Mutating a nanobody against an ASCH/PUA domain protein

The starting design is a nanobody of 126 residues that sits against helix and strand segments of its target, an ASCH/PUA domain-containing protein from Bacilli. All structures and binding outcomes here are computed, and none has been measured.

Target sequence: MNQRVQFVTLLPIKERYTVTHDLKILPKYFDAVCDGWKPFEVRKNDRNYQVGDLLNLNEWTPDRGYMGGSVTRKVSYVLSNPDYVKEGFVILGLCHPEA

Starting nanobody: AVQLQASGGGFVQPGGSLRLSCAASGFTVDDYPMGWFRQAPGKEREFVSAIIKNSDITYYADSVKGRFTISRDNSKNTVYLQMNSLRAEDTATYYCARSETENRRLAMYIGEYDVWGQGTQVTVSS

Predicted starting complex, target first:
Amino acid sequence: MNQRVQFVTLLPIKERYTVTHDLKILPKYFDAVCDGWKPFEVRKNDRNYQVGDLLNLNEWTPDRGYMGGSVTRKVSYVLSNPDYVKEGFVILGLCHPEA
Amino acid sequence: AVQLQASGGGFVQPGGSLRLSCAASGFTVDDYPMGWFRQAPGKEREFVSAIIKNSDITYYADSVKGRFTISRDNSKNTVYLQMNSLRAEDTATYYCARSETENRRLAMYIGEYDVWGQGTQVTVSS
């Protein structure tokens, strides 16, 4: 216990691996994300979204289930300020995974 | 000449993995929707997966969603199908193909594909 101190804490030094979240998305929002018109997602804040996480947005409807389409985006920003975002929700900025 | 060459098939136990490759010549894979189809003995050729031109938008048949991943490597002009958690019902000849459709959802339909590779056999057996 010693001199690599700047990287040694009372908790273990951790590297958080990229987390991929599989999410359902309705067809009209799927199309908007794919076409570049909707560079964000509004979600319940129940998955600990972090900048750098990946979202697999899987096209889905309640009456037909999964429709086959999928698109991957990277979380570029997490907006949770309660002055602008309803409590329990988060707005996720999206960018392309290899930007 | 425009050609597609599929490879990477083989024998694997249930739960195993394989990666199929589809090398293209005579065109750039990123410029076209590219798809994987499969044909089991006694069955019609069916859609497996597609990747949409100039994008990371993908389509999957329900039976493979979550187990298979389509990808593209533009530096090698090659499309891949990573197959994980393989099951006996995945046993088939797998084909890659090119489409010219401008409608992303039509990439799931076999009739939209006009250039076909030779198949590569995948056999999943104990």
């Amino acid at each position: 216990m010693n001199q690599r101190v700047q990287f040694v804490t009372l908790l273990p030094i951790k590297e958080r691996y990229t987390v991929t979240h599989d999410l359902k998305i309705l067809p009209k929002y799927f199309d908007a994300v794919c076409d570049g018109w909707k560079p964000f997602e509004v979600r319940k804040n129940d998955r600990n979204y972090q900048v750098g996480d990946l979202l697999n947005l899987n096209e889905w409807t309640p009456d037909r289930g999964y429709m086959g389409g999928s698109v991957t985006r990277k979380v570029s920003y997490v907006l949770s300020n309660p002055d602008y975002v309803k409590e329990g929700f988060v707005i996720l900025g999206l960018c392309h995974p290899e930007a | 000449a425009v050609q597609l060459q599929a490879s990477g098939g083989g024998f694997v136990q249930p739960g195993g993995s394989l990666r199929l490759s589809c090398a293209a010549s005579g065109f750039t894979v990123d410029d076209y929707p590219m798809g994987w189809f499969r044909q089991a003995p006694g069955k019609e050729r069916e859609f497996v997966s597609a990747i949409i031109k100039n994008s990371d938008i993908t389509y999957y048949a329900d039976s493979v969603k979550g187990r298979f991943t389509i990808s593209r490597d533009n530096s090698k002009n090659t499309v891949y199908l990573q197959m994980n958690s393989l099951r006996a019902e995945d046993t088939a000849t797998y084909y890659c193909a090119r489409s010219e459709t401008e409608n992303r959802r039509l990439a799931m339909y076999i009739g939209e594909y006009d250039v076909w590779g030779q198949g590569t056999q995948v056999t999943v057996s104990s």

Numbering runs sequentially along each chain, not by an antibody scheme. In the binder's CDR2, Asp56 forms a salt bridge with target Arg73, Ile57 rests against target Cys34 and Val71, and Tyr59 lies over target Gly68 and Gly69. Binder Thr58 and framework Tyr60 pair backbone to backbone with target Ser70 and Gly68, respectively, while framework Lys65 hydrogen-bonds to target Asn58. From CDR3, Arg104 forms salt bridges with target Asp31 and Asp35, and Arg105 with target Asp31 and Glu59.

Each variant is built from and compared with the baseline, the best design so far.

Q: True or false: compared with the baseline, L106A changes predicted binding very little.

A: True. Neither leucine nor alanine at this CDR3 position holds a lasting contact with the target. Binder Arg104 loses its packing against target Asp31, apparently at little cost. The mutation is not kept.

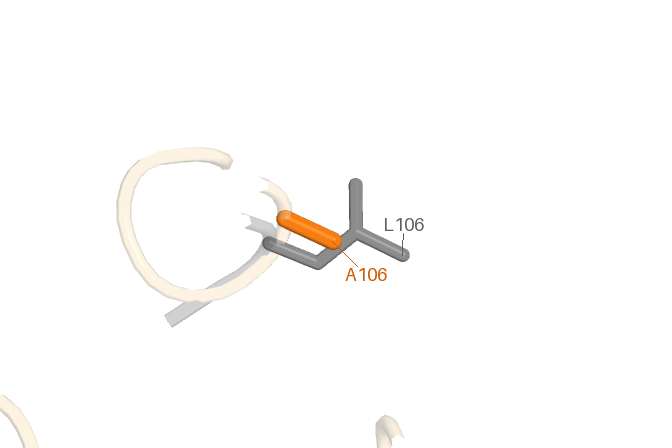
L106A is shown with the old side chain gray and the new one orange; target residues, blue in close-ups, are too distant to appear here. Only one of the repeated predictions is pictured each time, with dashes for its possible hydrogen bonds; only those that persist from model to model count as bonds in the text.

Q: Does T58Q with R104I hurt or help predicted binding?

A: It hurts badly, and the binder can no longer be placed reliably. Isoleucine cannot reproduce the salt bridges from binder Arg104 to target Asp31 and Asp35, a plausible cause. Glutamine may also disturb the pairing with target Ser70, so neither mutation takes the blame alone.

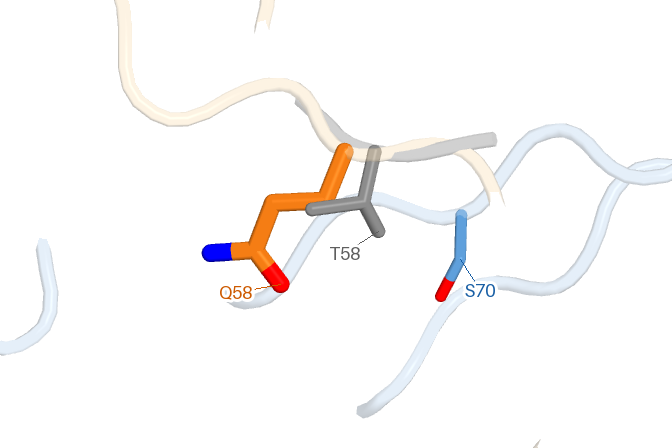
T58Q is shown beside target Ser70.

Q: How does predicted binding shift, if at all, with Y59F and R105K?

A: It shifts downward. Binder Phe59 still covers target Gly68 and Gly69, and Lys105 still pairs with target Asp31 and Glu59, so the contacts do not explain the drop. The missing tyrosine hydroxyl or lysine's more limited hydrogen bonding could matter.

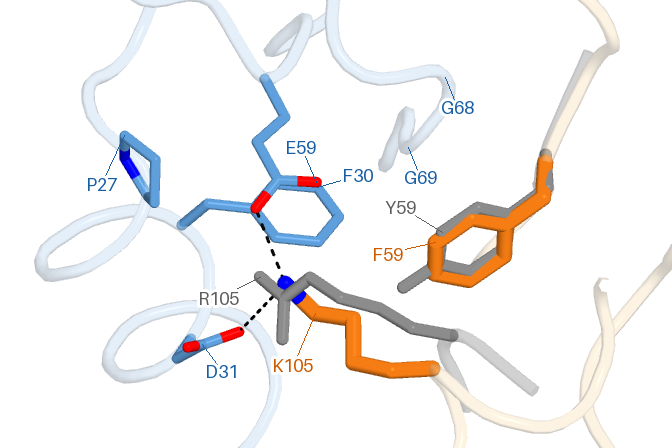
Y59F and R105K are shown with target Asp31, Glu59, Gly68 and Gly69.

Q: Would R105N be a gain or a loss for predicted binding?

A: A large loss, leaving no dependable model of the complex. Asparagine is short and neutral, and probably cannot replace the long, positive arginine that links target Asp31 and Glu59.

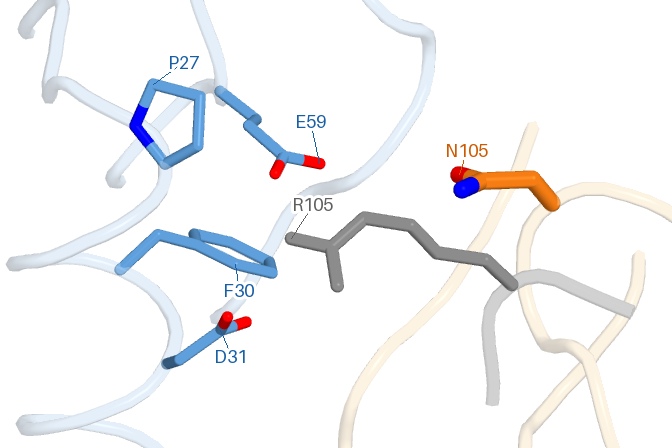
R105N is shown among target Pro27, Phe30, Asp31 and Glu59.

Q: How does D56S with R104K rate in the prediction: helps, hurts, or neutral?

A: It hurts. Binder Ser56 trades the salt bridge with target Arg73 for packing against target Thr72 and a hydrogen bond to its backbone. Binder Lys104 touches target Phe30 and Cys34 and keeps the bridge to Asp31, but not to Asp35. Binder Tyr59 also loses contact with target Gly68. The missing salt bridges may be responsible, but the two mutations are not separated here.

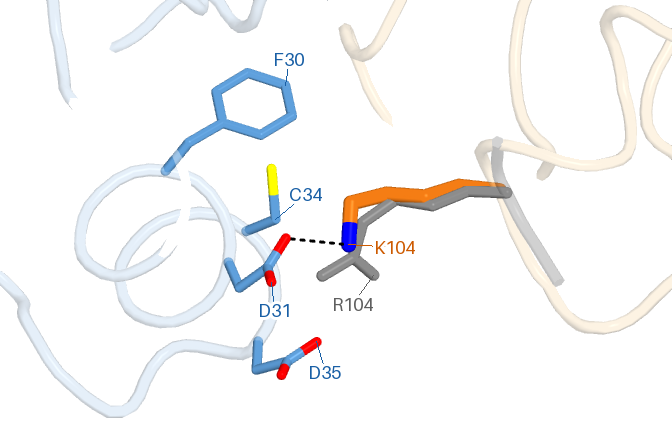
R104K is shown with target Phe30, Asp31, Cys34 and Asp35.

Q: True or false: Y59N with R105N leaves predicted binding close to the baseline.

A: False; predicted binding deteriorates sharply, and the binder's placement becomes uncertain. The variant removes both the ring over target Gly68 and Gly69 and the charge facing target Asp31 and Glu59. R105N is already very damaging alone, so this says little about Y59N.

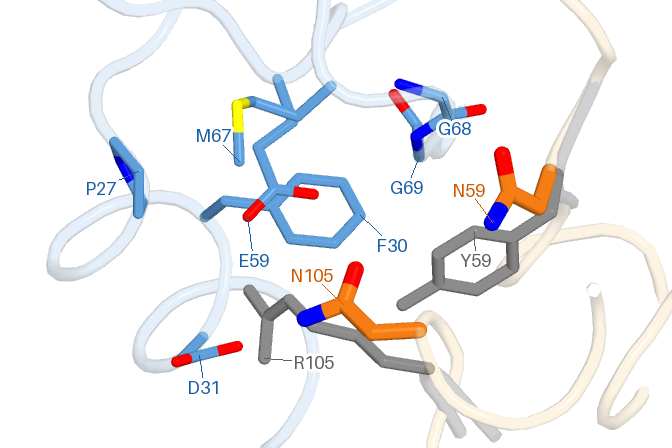
Y59N and R105N are laid onto the earlier design's pose, near target Asp31, Glu59, Gly68 and Gly69.

Q: Does D56S with E102K hurt or help predicted binding?

A: It helps, and both mutations enter the baseline. In place of aspartate's salt bridge, binder Ser56 hydrogen-bonds to target Arg73, pairs its backbone with that of Thr72 and nestles against Pro97. The smaller residue may let CDR2 extend its pairing along the target strand. Position 102 in CDR3 makes no persistent contact before or after, although its charge reversal could contribute. The result also suggests that R104K is the liability in the earlier D56S variant.

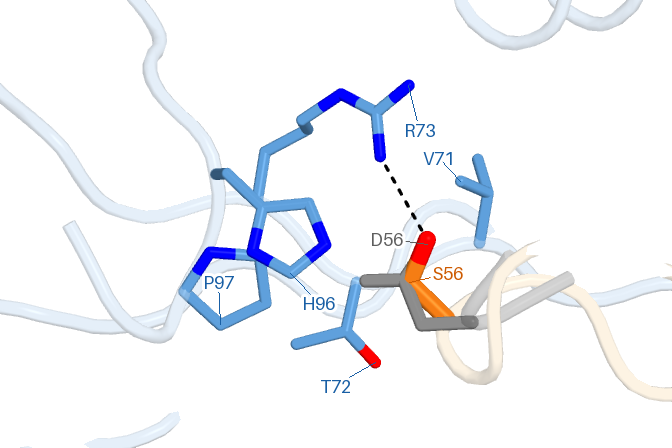
D56S is shown with target Thr72, Arg73 and Pro97.

Q: Which way, if at all, does predicted binding move with N54L and I57L?

A: It moves far downward. Binder Leu54 grazes target His96, where asparagine has no stable contact. Leu57 keeps isoleucine's contacts with target Cys34 and Val71 and adds Phe30, while binder Lys65 loses its hydrogen bond to target Asn58. Leucine's different branching may nudge CDR2 out of position, though either mutation could be at fault. Touching more of the target need not mean fitting it better.

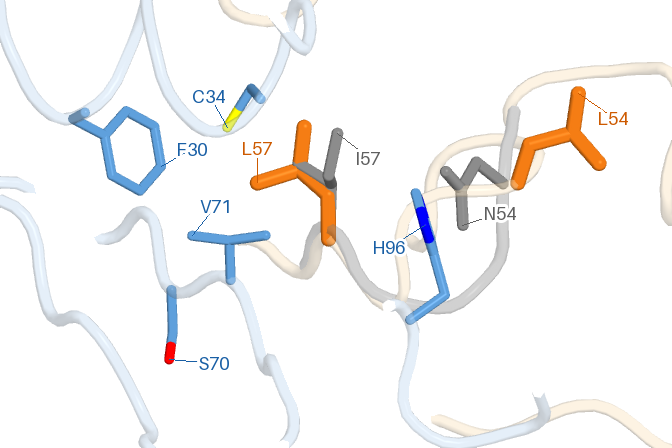
N54L and I57L are shown with target Phe30, Cys34, Val71 and His96.

Q: Would N54R with S56D be a gain or a loss for modelled binding?

A: A loss. Binder Arg54, like asparagine, finds no regular partner. Asp56 regains the salt bridge to target Arg73 but gives up the Thr72 backbone bond and the Pro97 contact. Elsewhere, binder Thr58 gains a hydrogen bond to the backbone of target Ser70, and binder Arg104 leaves target Cys34. The Thr72 pairing may be worth more than the bridge, though an effect of N54R remains possible.

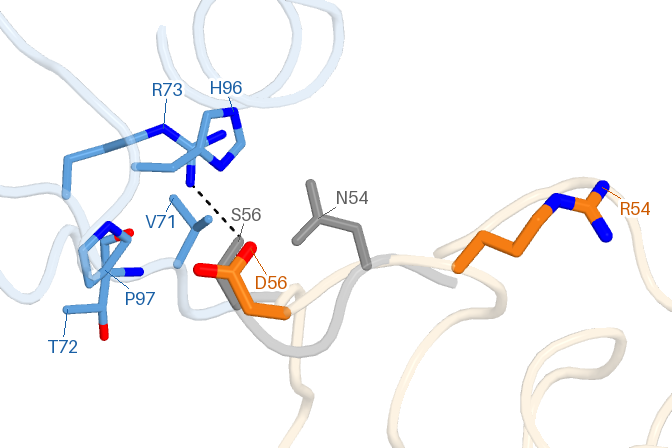
N54R and S56D are shown near target Thr72, Arg73, His96 and Pro97.

Q: How does S56Y with Y59S rate for predicted binding: helps, hurts, or neutral?

A: It hurts greatly, and no trustworthy bound arrangement emerges. Tyrosine may be too bulky for serine's place beside target Thr72 and Pro97, while serine at binder position 59 offers no ring to cover target Gly68 and Gly69. Either could account for the result.

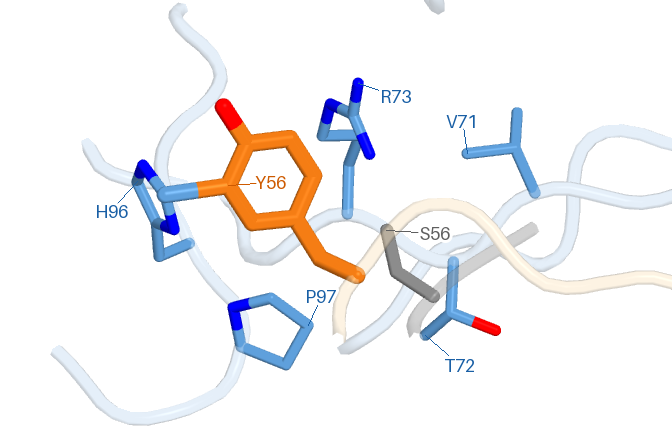
S56Y is shown with target Thr72, Arg73 and Pro97.

Q: True or false: I57V makes little difference to predicted binding.

A: True. Valine is one carbon smaller but also branches next to the backbone, and it meets the same target residues, Cys34 and Val71. That extra carbon seems dispensable. The baseline stays as it is.

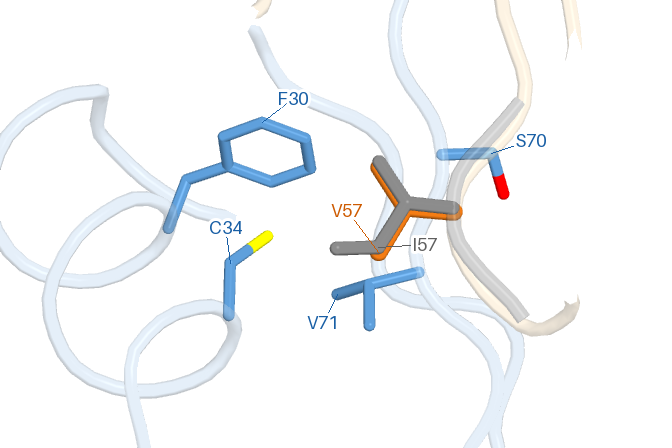
I57V is shown with target Phe30, Cys34 and Val71.

Q: Is I57W with R105Q expected to hurt or help binding?

A: It is predicted to hurt severely, with the complex left unresolved. Glutamine lacks the charge that pairs binder Arg105 with target Asp31 and Glu59, and tryptophan may crowd target Cys34 and Val71. Given R105N, the lost charge alone could be enough.

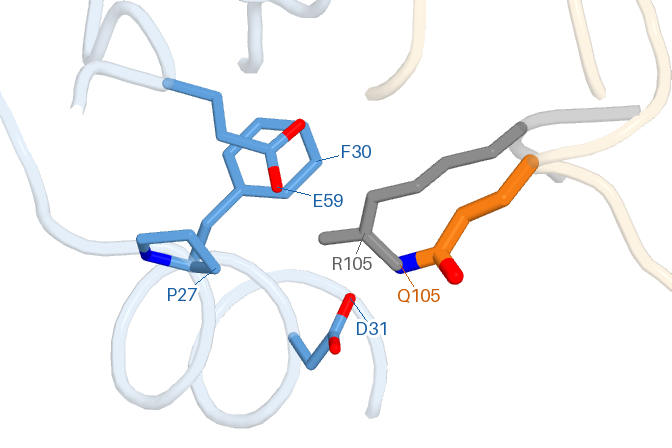
R105Q is laid onto the earlier design's pose beside target Pro27, Phe30, Asp31 and Glu59.

Q: How does predicted binding shift, if at all, with I57V and T58Y?

A: It shifts upward, and both mutations are carried forward. Binder Val57 still meets target Cys34 and Val71, and Tyr58 keeps the backbone bond to target Ser70. Because I57V alone is neutral, the gain points to T58Y, at least alongside valine. No new contact explains it.

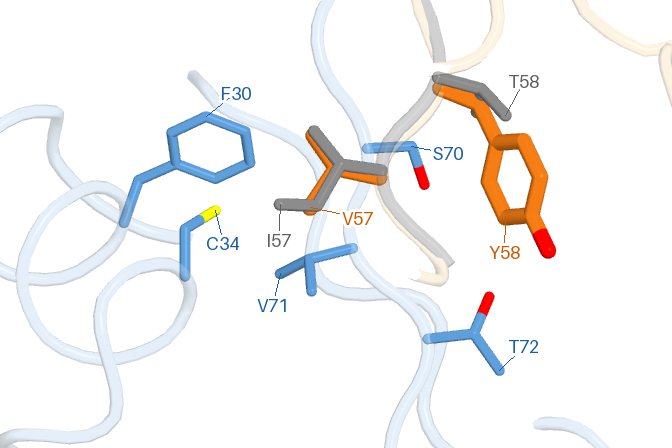
I57V and T58Y are shown with target Cys34, Ser70, Val71 and Thr72.

Q: Would P33N be a gain or a loss for predicted binding?

A: A gain, and Asn33 joins the baseline. This CDR1 position has no sustained target contact with either residue, so the interface offers no explanation. Replacing proline frees the backbone, which might help the binder's loops settle.

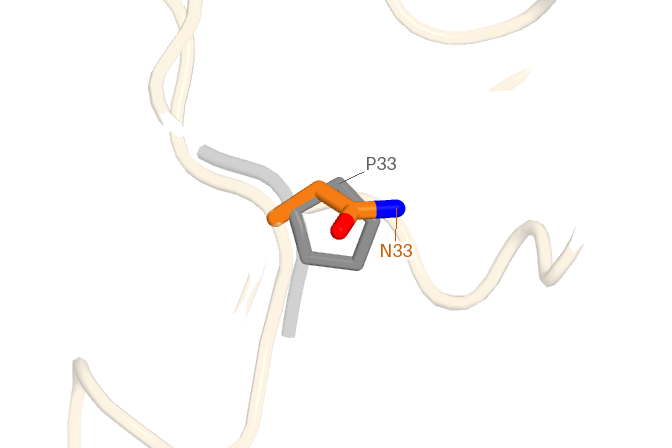
P33N is shown with no target residue near enough to draw.

Q: How does S56N with Y58N rate in the prediction: helps, hurts, or neutral?

A: It hurts. The backbone bonds to target Thr72 and Ser70 survive, as does the contact with target Pro97, so the cause is not evident from the contacts. Asparagine generally favors strands less than tyrosine does, which might matter in this paired stretch.

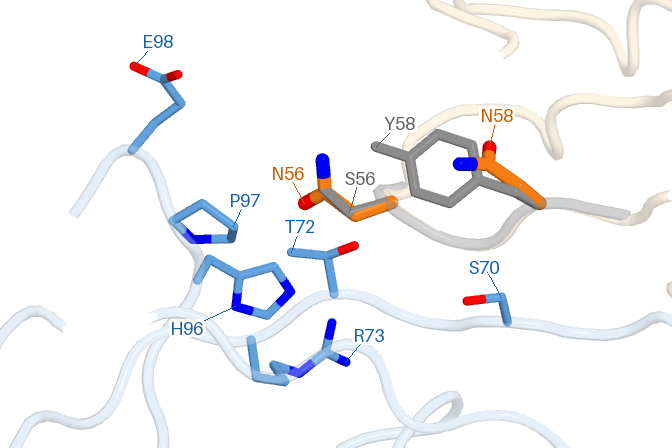
S56N and Y58N are shown with target Ser70, Thr72 and Pro97.

Q: True or false: Y58T with M108Q changes predicted binding very little.

A: False; predicted binding falls steeply. Binder Thr58 keeps the backbone bond to target Ser70, but binder Ser56 loses its hold on target Thr72 and Pro97. In CDR3, Met108 only brushes target Met67, and Gln108 brushes both Met67 and Gly68. Tyr58 may help seat CDR2 in this baseline, though M108Q could share the blame.

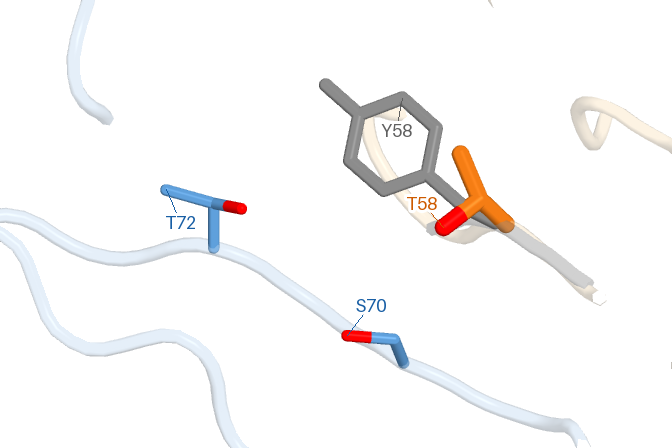
Y58T is shown beside target Ser70 and Thr72.

Q: Does S56D with Y58T hurt or help modelled binding?

A: It hurts substantially. Binder Asp56 again swaps target Thr72 and Pro97 for the Arg73 salt bridge, and binder Arg104 again leaves target Cys34. Binder Thr58 adds a hydrogen bond to the backbone of target Ser70, and binder Val57 reaches target Phe30, but these additions apparently cannot offset undoing two retained mutations.

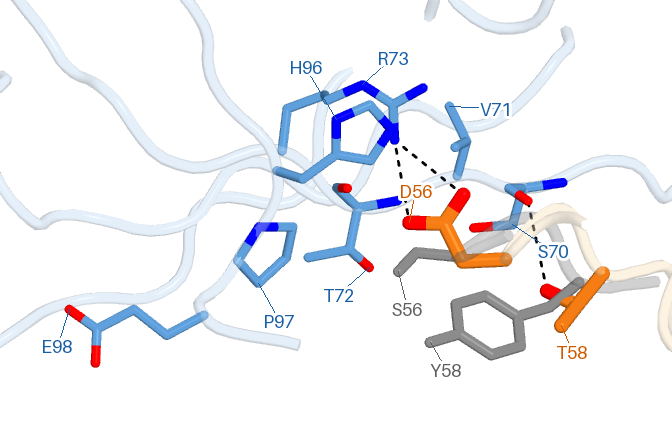
S56D and Y58T are shown with target Ser70, Thr72, Arg73 and Pro97.

Q: On the present baseline, how does R105N shift predicted binding, if at all?

A: It shifts far downward, again without a reliable placement. The mutations gathered elsewhere do not appear to compensate for losing the binder's salt bridges from this position to target Asp31 and Glu59.

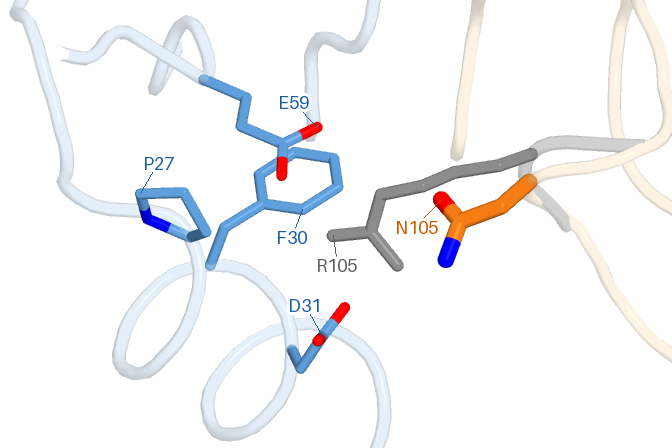
R105N is laid onto the earlier design's pose among target Pro27, Phe30, Asp31 and Glu59.

Q: Would S56N with M108I be a gain or a loss for predicted binding?

A: A loss. Binder Asn56 keeps serine's contacts and adds packing against target Thr72 and a hydrogen bond to target Glu98. However, binder Ile108 lacks methionine's light touch on target Met67, and binder Tyr59 slips off target Gly68. Gains at one end of the interface may come at the other's expense, and neither mutation is isolated.

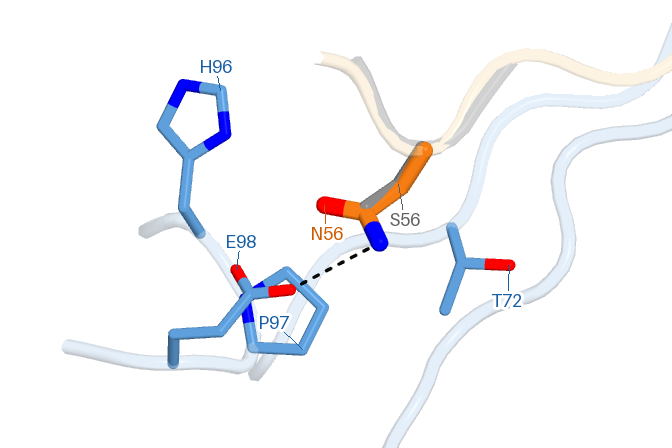
S56N is shown with target Thr72, His96, Pro97 and Glu98.

The best design overall carries P33N, D56S, I57V, T58Y and E102K. It is predicted to bind far better than the start, and its interface is modelled with confidence.

Final nanobody: AVQLQASGGGFVQPGGSLRLSCAASGFTVDDYNMGWFRQAPGKEREFVSAIIKNSSVYYYADSVKGRFTISRDNSKNTVYLQMNSLRAEDTATYYCARSETKNRRLAMYIGEYDVWGQGTQVTVSS

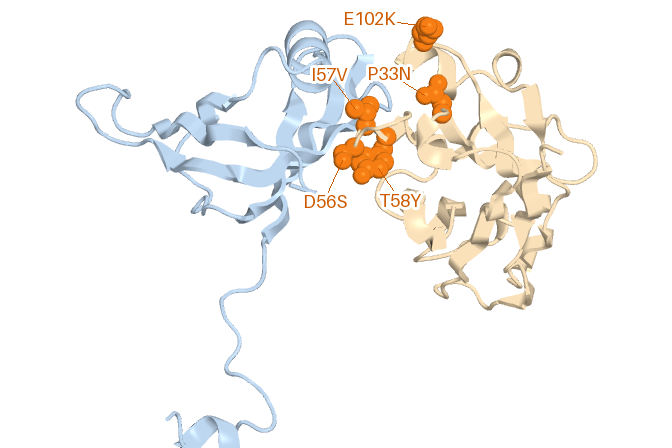
The whole final complex is shown with the target pale blue, the binder pale orange and the side chains that differ from the start as orange spheres.

Against this target, the predictions favor arginines at binder positions 104 and 105, facing the acidic patch of target Asp31, Asp35 and Glu59. Every variant that makes either position neutral loses a reliable placement, and those with lysine also fare worse, though each of the latter carries a second mutation.

They also favor a binder stretch from 56 to 60 that pairs its backbone with target Thr72, Ser70 and Gly68. The preferred side chains are a small serine at 56, valine or isoleucine at 57 against target Cys34 and Val71, tyrosine at 58, and tyrosine at 59 over the target's glycines. Binder Lys65 adds a hydrogen bond to target Asn58, and away from the interface asparagine is preferred to proline at binder position 33.

The clearest thing to avoid is losing binder Arg105. On the weaker evidence of paired mutations, the predictions also discourage aspartate, asparagine or tyrosine at 56, leucine or tryptophan at 57, and replacing binder Asn54, Tyr59 or Met108. An added contact does not by itself improve predicted binding, so each mutation is best judged by whether the backbone pairing and both arginines stay in place.